# Reading side-chain changes in a minibinder against a DUF3168 protein

The surface this binder covers belongs to a DUF3168 domain-containing protein from Peptoniphilaceae. It consists of β-strands bearing both charged and nonpolar side chains, bordered by loops with exposed aromatic rings. The binder, an 89-residue miniprotein, lays its second and third helices across it.

Target sequence: MINFKPEIVKILKKVNNNVVESFPNNWSKFPILVYEEENNTPYTIAIEGECLTLLRYRIEIYSNSSTSEIKGKIDELMTVRGFTRSMSLDSNDLQGRRHSVMRYEGVIDLKDNKIYRA

Starting binder: SETKRKLEEMEKSVERLPEGGNPLELYLEYMQVHLALLFSFIDAGAPYDEIKKVYNLGKAFQKAYEDYVETGSKERLREVLKKTREKMQ

The two are predicted to dock like this:
């Protein structure tokens, strides 16, 4: 089973250093980037007979201001890596706090380390 | 209490689905209420374990919403809304 989490962390830290897995334990510094691996399974469409792995990542942003610029930077980097965005949703608490959620999916080929659309 | 009232209205809205409502509008309203609840716990200095429980309700609602869209079952939506309302103390 591939461990892709270090690469997700590397991508996110290009946008902001405050990166955490699954759940923030410190809410005093914003923005916060949260990642969670939602799927890491063998991809059953064996067209080339290669080792293919389906990856799905949930990425969240917590901020005390607009998340739009952060979303755009994350989306650019994830798209360049080969992921496709399958969900994006924004919300706010009506007191200036903002939350964004995005889901990214792709199939990694372990032979060439490239990510393809599922 | 206003947040609690909104949750009570959302619980009623679930029962009117699918003909009497829009499940996406329910999801969007929940996420706003949930974010407000989460930060009320954080701002009050609640224990880490309590903040984590509230945080996890948001993920649970997303899964419940997806289950409803896929299967038509309202049970998980009801459960998460009730648990969220019970956090309104």
């Amino acid at each position: 089973m591939i461990n892709f989490k270090p690469e997700i962390v590397k991508i996110l830290k290009k946008v902001n250093n405050n990166v955490v897995e699954s759940f923030p334990n410190n809410w005093s510094k914003f923005p916060i980037l949260v990642y969670e691996e939602e799927n890491n399974t063998p991809y059953t469409i064996a067209i080339e007979g290669e080792c293919l792995t389906l990856l799905r990542y949930r990425i969240e942003i917590y901020s005390n201001s607009s998340t739009s610029e952060i979303k755009g930077k994350i989306d650019e980097l994830m798209t360049v890596r080969g992921f496709t965005r399958s969900m994006s949703l924004d919300s706010n608490d009506l007191q200036g706090r903002r939350h964004s959620v995005m889901r990214y999916e792709g199939v990694i080929d372990l032979k060439d380390n490239k990510i393809y659309r599922a | 209490s206003e947040t609690k009232r909104k949750l009570e209205e959302m619980e009623k809205s679930v029962e009117r689905l699918p003909e009497g409502g829009n499940p996406l509008e329910l999801y969007l309203e929940y996420m706003q209420v949930h974010l407000a609840l989460l930060f009320s716990f954080i701002d009050a200095g609640a224990p880490y374990d309590e903040i984590k429980k509230v945080y996890n309700l948001g993920k649970a609602f997303q899964k419940a919403y997806e289950d409803y869209v896929e299967t038509g079952s309202k049970e998980r939506l009801r459960e998460v809304l009730k648990k969220t309302r019970e956090k309104m103390q």

All structures and outcomes here are computed with a predictive model rather than measured. Each design adds replacements to the best binder so far, called the reference, which at first is the starting binder.

## 1. Ile42Val/Asp43Glu

Predicted binding of the Ile42Val/Asp43Glu design is on par with that of the reference, which stays. On helix 2, the smaller valine still reaches target Trp27, and the longer glutamate keeps the salt bridge to target Arg97. Both replacements preserve the original chemistry.

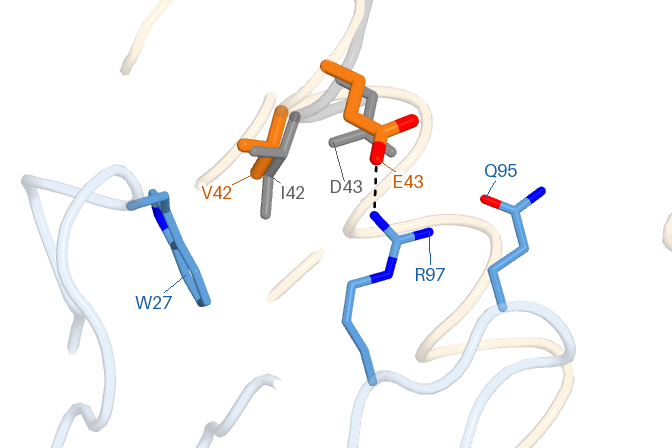
Asp43Glu and Ile42Val near target Trp27 and Arg97, with old side chains gray, new ones orange and target residues blue. The close-ups each come from a single predicted structure, whose polar contacts are dashed; only those that persist from model to model count as bonds in the text.

## 2. Met31Gln/Leu35Thr/Lys52Trp

Against the reference, Met31Gln/Leu35Thr/Lys52Trp is predicted to be weaker. Binder Leu35 nestles among target Tyr62, Asn92, Asp93, Arg98 and His99. Threonine adds a hydrogen bond to target Ser91 but loses Tyr62, Arg98 and His99, plausibly a poor trade. Position 31 remains peripheral, and Trp52 meets target Phe23 as lysine did.

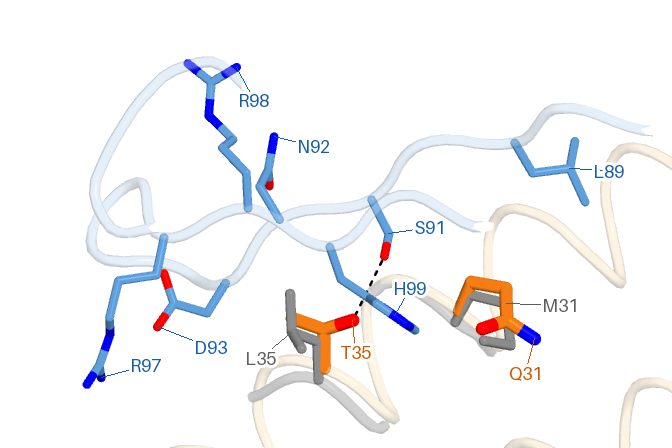
Leu35Thr and Met31Gln beside target Ser91, Asn92, Asp93 and His99.

## 3. Gln32Glu/Asp43Ser

By the model's reckoning, Gln32Glu/Asp43Ser is a weaker binder than the reference. Binder residue 32 gives up its contact with target Leu94, while the short, neutral Ser43 cannot form a salt bridge with target Arg97. Either loss could be responsible.

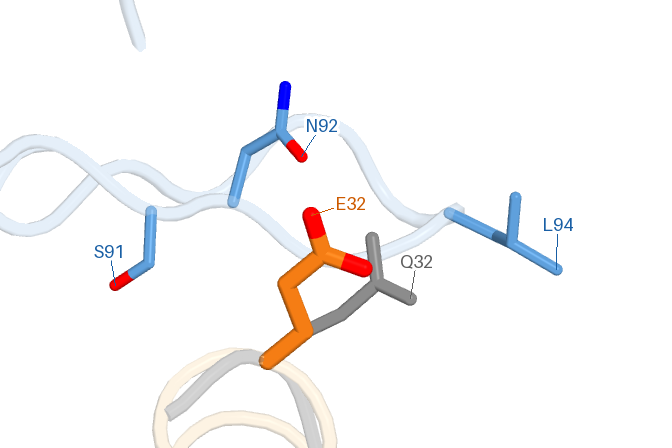
Gln32Glu near target Ser91, Asn92 and Leu94.

## 4. Leu35Ile/Lys59Ile

The Leu35Ile/Lys59Ile design has weaker predicted binding than the reference. Isoleucine branches closer to the backbone than leucine and, at position 35, retains only target Asn92 and His99. On helix 3, Ile59 forfeits lysine's salt bridge to target Glu36 and hydrogen bond to the target Ser22 backbone. New contacts elsewhere apparently do not compensate.

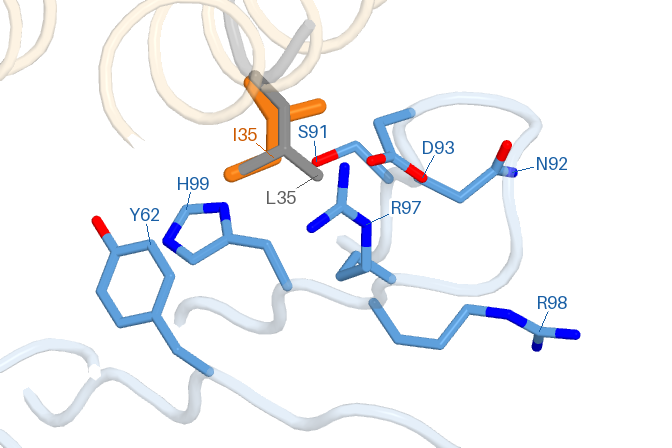
Leu35Ile among target Tyr62, Asn92, Asp93 and His99.

## 5. Ala36Ser/Tyr48Trp/Lys59Thr

Ala36Ser/Tyr48Trp/Lys59Thr and the reference are computed to be equivalent. Binder Ser36 only skims the target, while Trp48 adds target Pro24 to tyrosine's partners, Phe23 and Asn25. Thr59 loses lysine's polar bonds, so these are either dispensable or offset by gains such as a salt bridge from binder Glu66 to target Arg56.

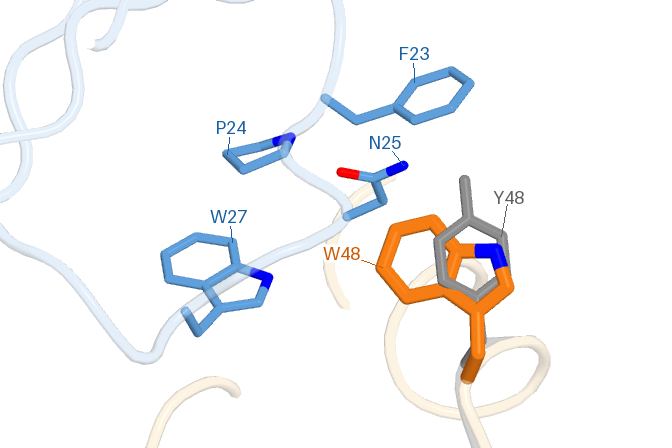
Tyr48Trp beside target Phe23, Pro24 and Asn25.

## 6. Phe39Arg/Ile51Val

The model rates Phe39Arg/Ile51Val about as good a binder as the reference. Binder Phe39 lies against target Trp27, Phe30, Tyr62 and Arg97. Arginine trades the aromatic partners for a salt bridge to target Asp93 and a hydrogen bond to the target Gln95 backbone, but sits near the like-charged Arg97, which loses its bridge to binder Asp43. Val51 loosens contact with target Phe23. Gains and losses seem to cancel.

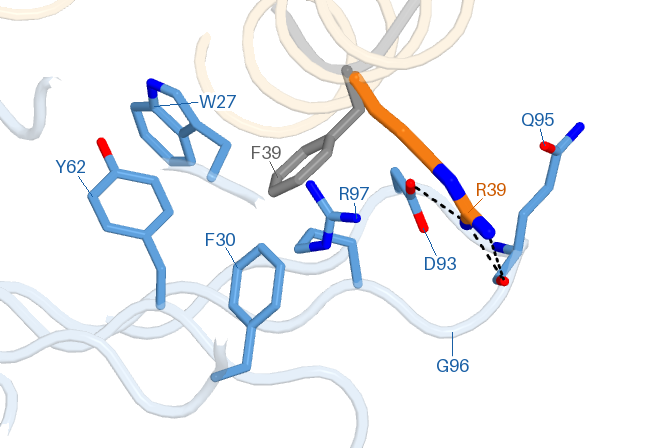
Phe39Arg amid target Trp27, Phe30, Asp93, Gln95 and Arg97.

## 7. Ile42Arg/Tyr48Asp/Tyr55Leu

Predicted binding of Ile42Arg/Tyr48Asp/Tyr55Leu is far weaker than that of the reference. The model cannot place this binder reliably, so its contacts are unknown. All three original side chains touch the target loop carrying Phe23 and Trp27; introducing two charges and removing the ring at 55 probably spoils that largely nonpolar fit.

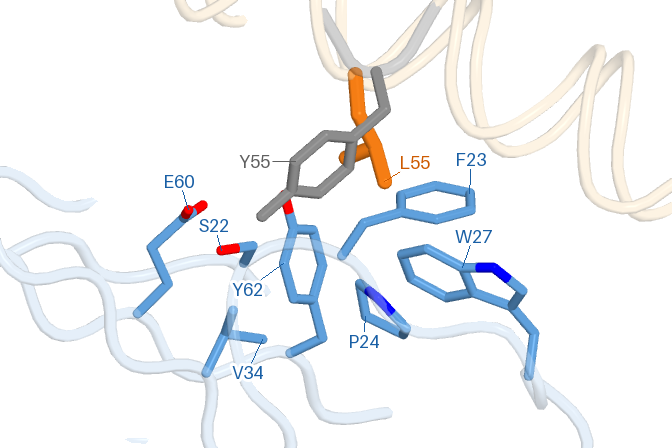
Tyr55Leu, overlaid on the reference pose, near target Phe23, Pro24, Trp27 and Tyr62.

## 8. Gln32Arg/Ala36Ser

Gln32Arg/Ala36Ser versus the reference gives an equivalent prediction. Binder Arg32 leaves target Leu94 and only brushes Ser91 and Asn92, while Ser36 stays marginal. The Leu94 contact thus looks expendable, which points tentatively to the lost salt bridge or the added acid as the trouble in design 3.

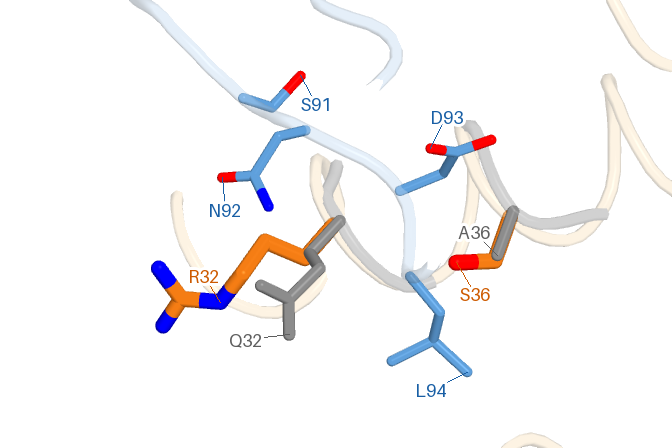
Gln32Arg and Ala36Ser along the target stretch from Ser91 to Leu94.

## 9. Leu35Tyr/Phe39Leu

By the model's estimate, Leu35Tyr/Phe39Leu is a far weaker binder than the reference. Binder Tyr35 hydrogen-bonds to the target Ser63 backbone but leaves Asn92 and Asp93. Leu39 keeps only target Arg97, losing the aromatic partners without the polar bonds that arginine offered. An extra hydrogen bond seems a poor substitute for the original fit.

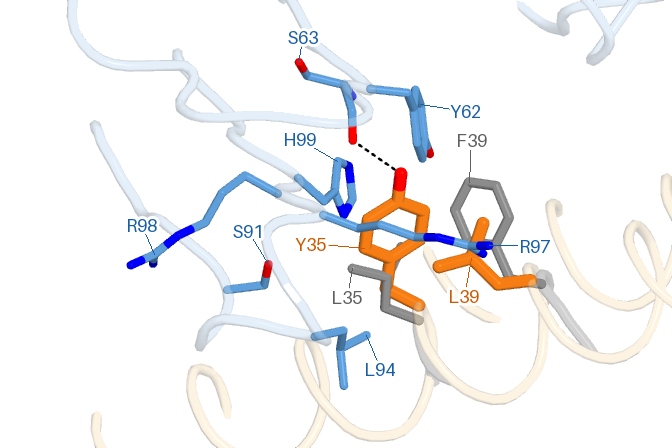
Leu35Tyr and Phe39Leu near target Tyr62, Ser63, Arg97 and His99.

## 10. Leu28Lys/Tyr55Phe

The Leu28Lys/Tyr55Phe design has stronger predicted binding than the reference and takes its place. Binder Phe55 keeps the ring contacts with target Phe23, Pro24, Trp27 and Tyr62, but drops tyrosine's hydrogen bonds to target Ser22 and Glu60. Burying a hydroxyl costs it its bonds to water, so those interactions may have earned little. Lys28 merely grazes target Asp90, although helix 2 gains contacts with target Ser91 and Asp93. Either replacement could contribute.

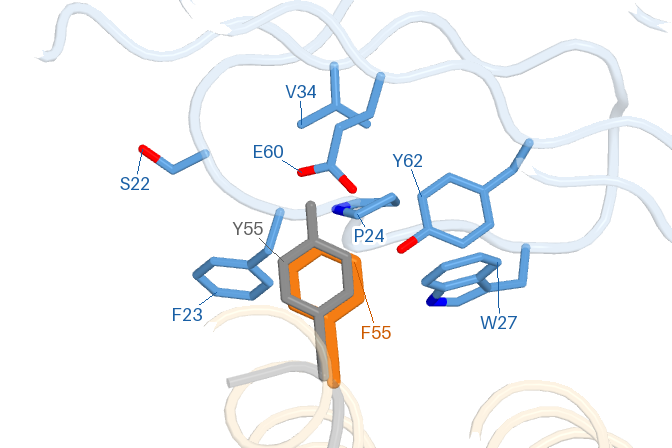
Tyr55Phe among target Ser22, Phe23, Trp27, Glu60 and Tyr62.

## 11. Phe39Val/Tyr48Glu/Phe55Leu

Against the new reference, Phe39Val/Tyr48Glu/Phe55Leu is predicted to be much weaker. Binder Val39 loses target Trp27 and Phe30, Glu48 loses Phe23, and Leu55 loses Pro24 and Tyr62. Removing three rings together probably leaves the target's aromatic patch poorly covered.

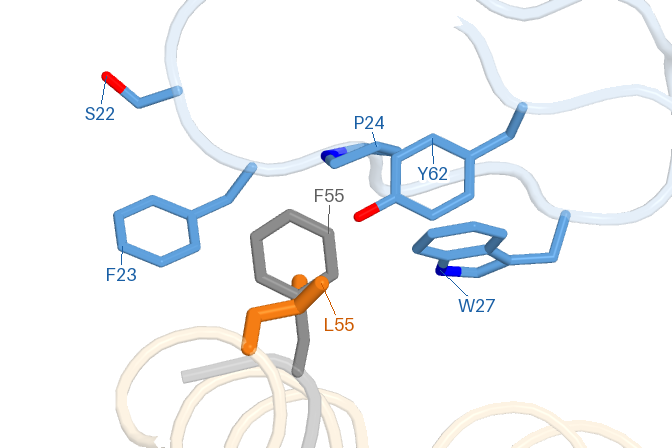
Phe55Leu beside target Phe23, Pro24, Trp27 and Tyr62.

## 12. Gln32Arg/Glu66Lys

The model judges Gln32Arg/Glu66Lys a far weaker binder than the reference. Binder Glu66 forms salt bridges with target Arg58 and Arg103; lysine loses both and approaches the like-charged target Arg56. Arg32 slips away from target Asp93 and Leu94, but it was tolerated in design 8, making the charge reversal the likelier cause.

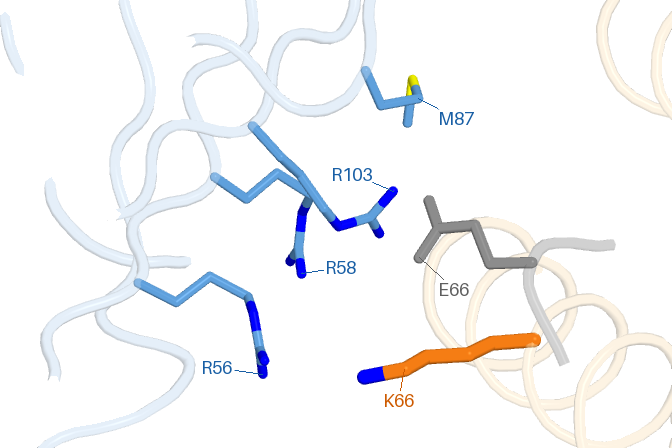
Glu66Lys near target Arg56, Arg58 and Arg103.

## 13. Asp43Glu/Tyr48Gln/Asn56Arg

Predicted binding of Asp43Glu/Tyr48Gln/Asn56Arg is stronger than that of the reference, so all three replacements are carried forward. Binder Glu43 preserves the bridge to target Arg97. Gln48 lets go of target Phe23, but the long Arg56 side chain now rests against that ring, where asparagine had no lasting contact. Binder Gln62 also gains a hydrogen bond to target His99. No replacement can be credited alone.

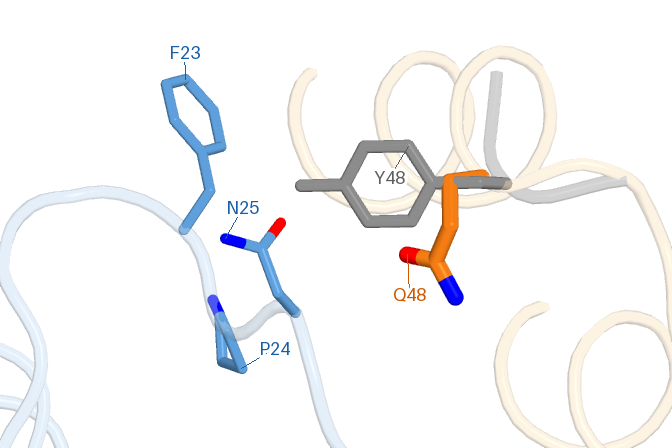
Tyr48Gln near target Phe23, Pro24 and Asn25.

## 14. Gln62Asp/Glu66Lys

Gln62Asp/Glu66Lys versus the updated reference is predicted to be far weaker. Binder Gln62 hydrogen-bonds to target Arg58, Glu60 and His99. Aspartate instead forms salt bridges with target Arg58 and Arg103, but sits near the acidic target Glu38. Lys66 again loses glutamate's bridges and faces target Arg56, so shifting the negative charge one helical turn does not appear to rescue the reversal.

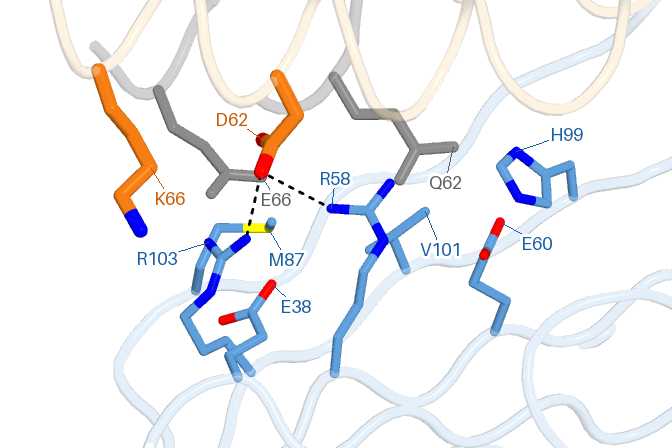
Gln62Asp and Glu66Lys facing target Glu38, Arg58, His99 and Arg103.

## 15. Tyr65Arg/Glu70Asp

By the model's reckoning, Tyr65Arg/Glu70Asp binds more weakly than the reference. Binder Tyr65 covers target Leu89 and Glu70 pairs with target Arg103, whereas neither replacement holds a lasting contact. Aspartate keeps the charge but may be too short to reach.

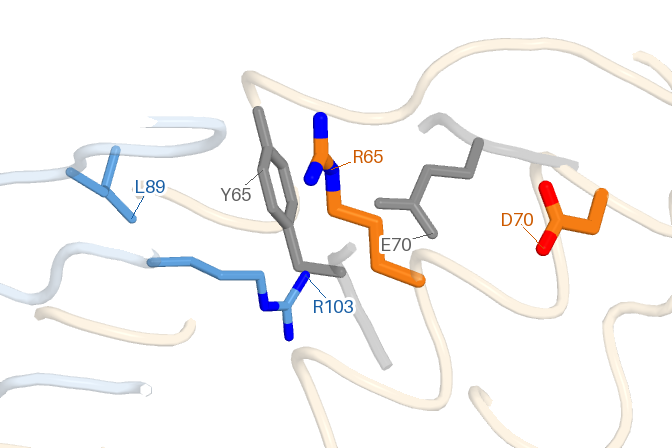
Tyr65Arg and Glu70Asp near target Leu89 and Arg103.

## 16. Phe55Lys/Gln62Lys/Glu66Gln

The Phe55Lys/Gln62Lys/Glu66Gln design has far weaker predicted binding than the reference. No dependable binding arrangement emerges. Judging from the reference, the replacements would put a charge into the target's aromatic patch, place another beside target Arg58, and neutralize the acid that pairs with target Arg58 and Arg103.

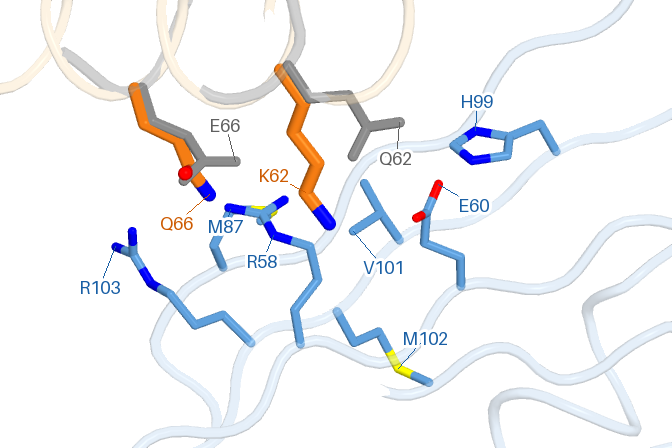
Gln62Lys and Glu66Gln, overlaid on the reference pose, near target Arg58, Glu60 and Arg103.

## 17. Tyr27Phe/Phe55Trp/Gln62Lys

Against the reference, Tyr27Phe/Phe55Trp/Gln62Lys is computed to be much weaker. Binder Phe27 still meets target Leu89. Trp55 touches target Ser22 and Phe23 and hydrogen-bonds to Tyr62, but loses Pro24 and Trp27, suggesting that the larger ring fits poorly. Lys62 also abandons glutamine's hydrogen bonds, so the cost may be shared.

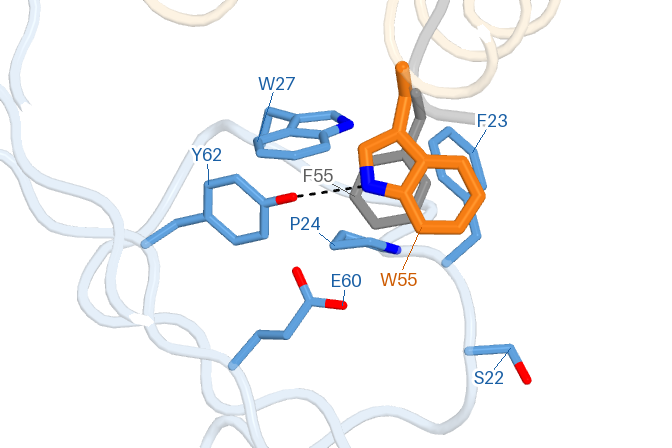
Phe55Trp among target Ser22, Phe23, Trp27 and Tyr62.

## 18. Leu35Thr/Leu38Asp/Phe55Trp

The model rates Leu35Thr/Leu38Asp/Phe55Trp a far weaker binder than the reference. Its placement is too uncertain to yield contacts. Binder Leu38 normally lies against target Trp27, an unwelcoming place for a charged aspartate, and the other two replacements have each appeared in designs predicted to be weaker.

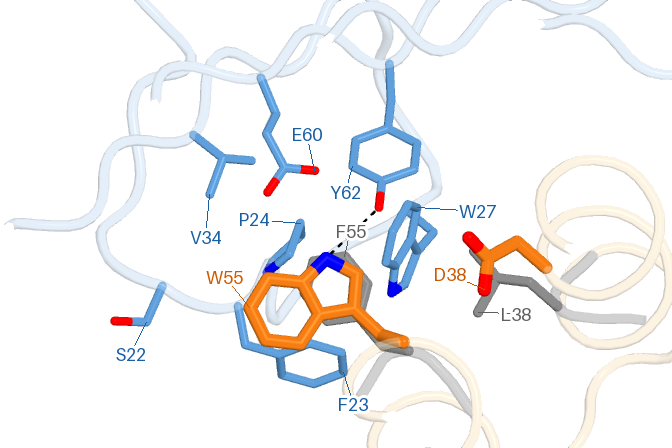
Phe55Trp and Leu38Asp near target Phe23, Trp27 and Tyr62.

## 19. Ala36Thr/Gln48Arg

Predicted binding of Ala36Thr/Gln48Arg is on par with that of the reference, which is retained. Binder Thr36 reaches target Leu94 and hydrogen-bonds to its backbone, while Arg48 stays at the fringe like glutamine. The gain may be offset by binder Gln62 losing its bond to target His99.

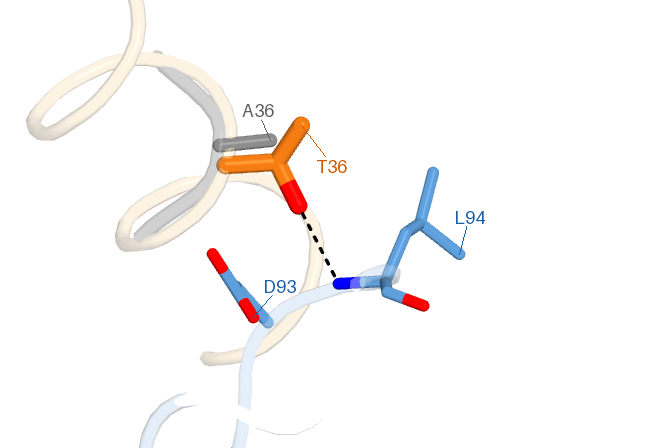
Ala36Thr beside target Asp93 and Leu94.

## What the target asks of a binder

The best design overall is design 13, which carries Leu28Lys/Asp43Glu/Tyr48Gln/Tyr55Phe/Asn56Arg. Its interface is modelled with confidence, and its predicted binding is far stronger than that of the starting binder.

Final binder: SETKRKLEEMEKSVERLPEGGNPLELYKEYMQVHLALLFSFIEAGAPQDEIKKVFRLGKAFQKAYEDYVETGSKERLREVLKKTREKMQ

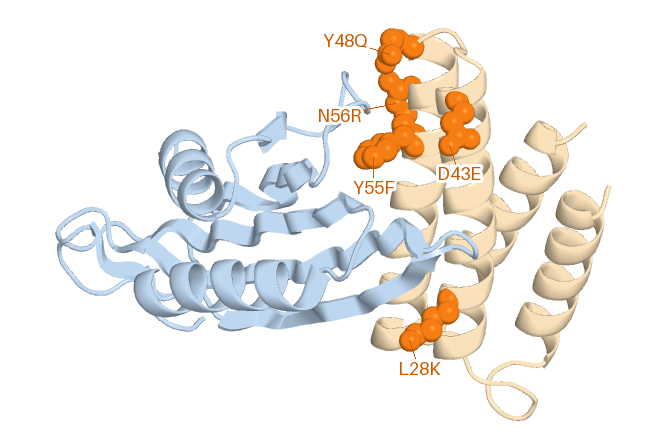
The final complex, with the target pale blue, the binder pale orange and side chains that differ from the start as orange spheres.

The predictions favor a close nonpolar fit over the target's aromatic patch: phenylalanine at binder position 55, supported by Leu38, Phe39 and Ile42 around target Trp27, with Arg56 against target Phe23. Position 39 also tolerates arginine, and 42 valine. Beside the patch, leucine at 35 fares better than threonine, isoleucine or tyrosine.

Over the strands, the predictions favor glutamine at binder position 62 for hydrogen bonding, glutamates at 66 and 70 facing the target's arginines, and Tyr65 over target Leu89. An acid at 43 suits target Arg97, while binder positions 32, 36 and 48 allow some variety.

Because replacements always come in groups, the warnings are inferences. The predictions argue against leucine, tryptophan or lysine at binder position 55, small aliphatic residues at 39, a charge at 38, and lysine at 62 or 66. They also caution against sacrificing a good nonpolar fit just to gain a hydrogen bond.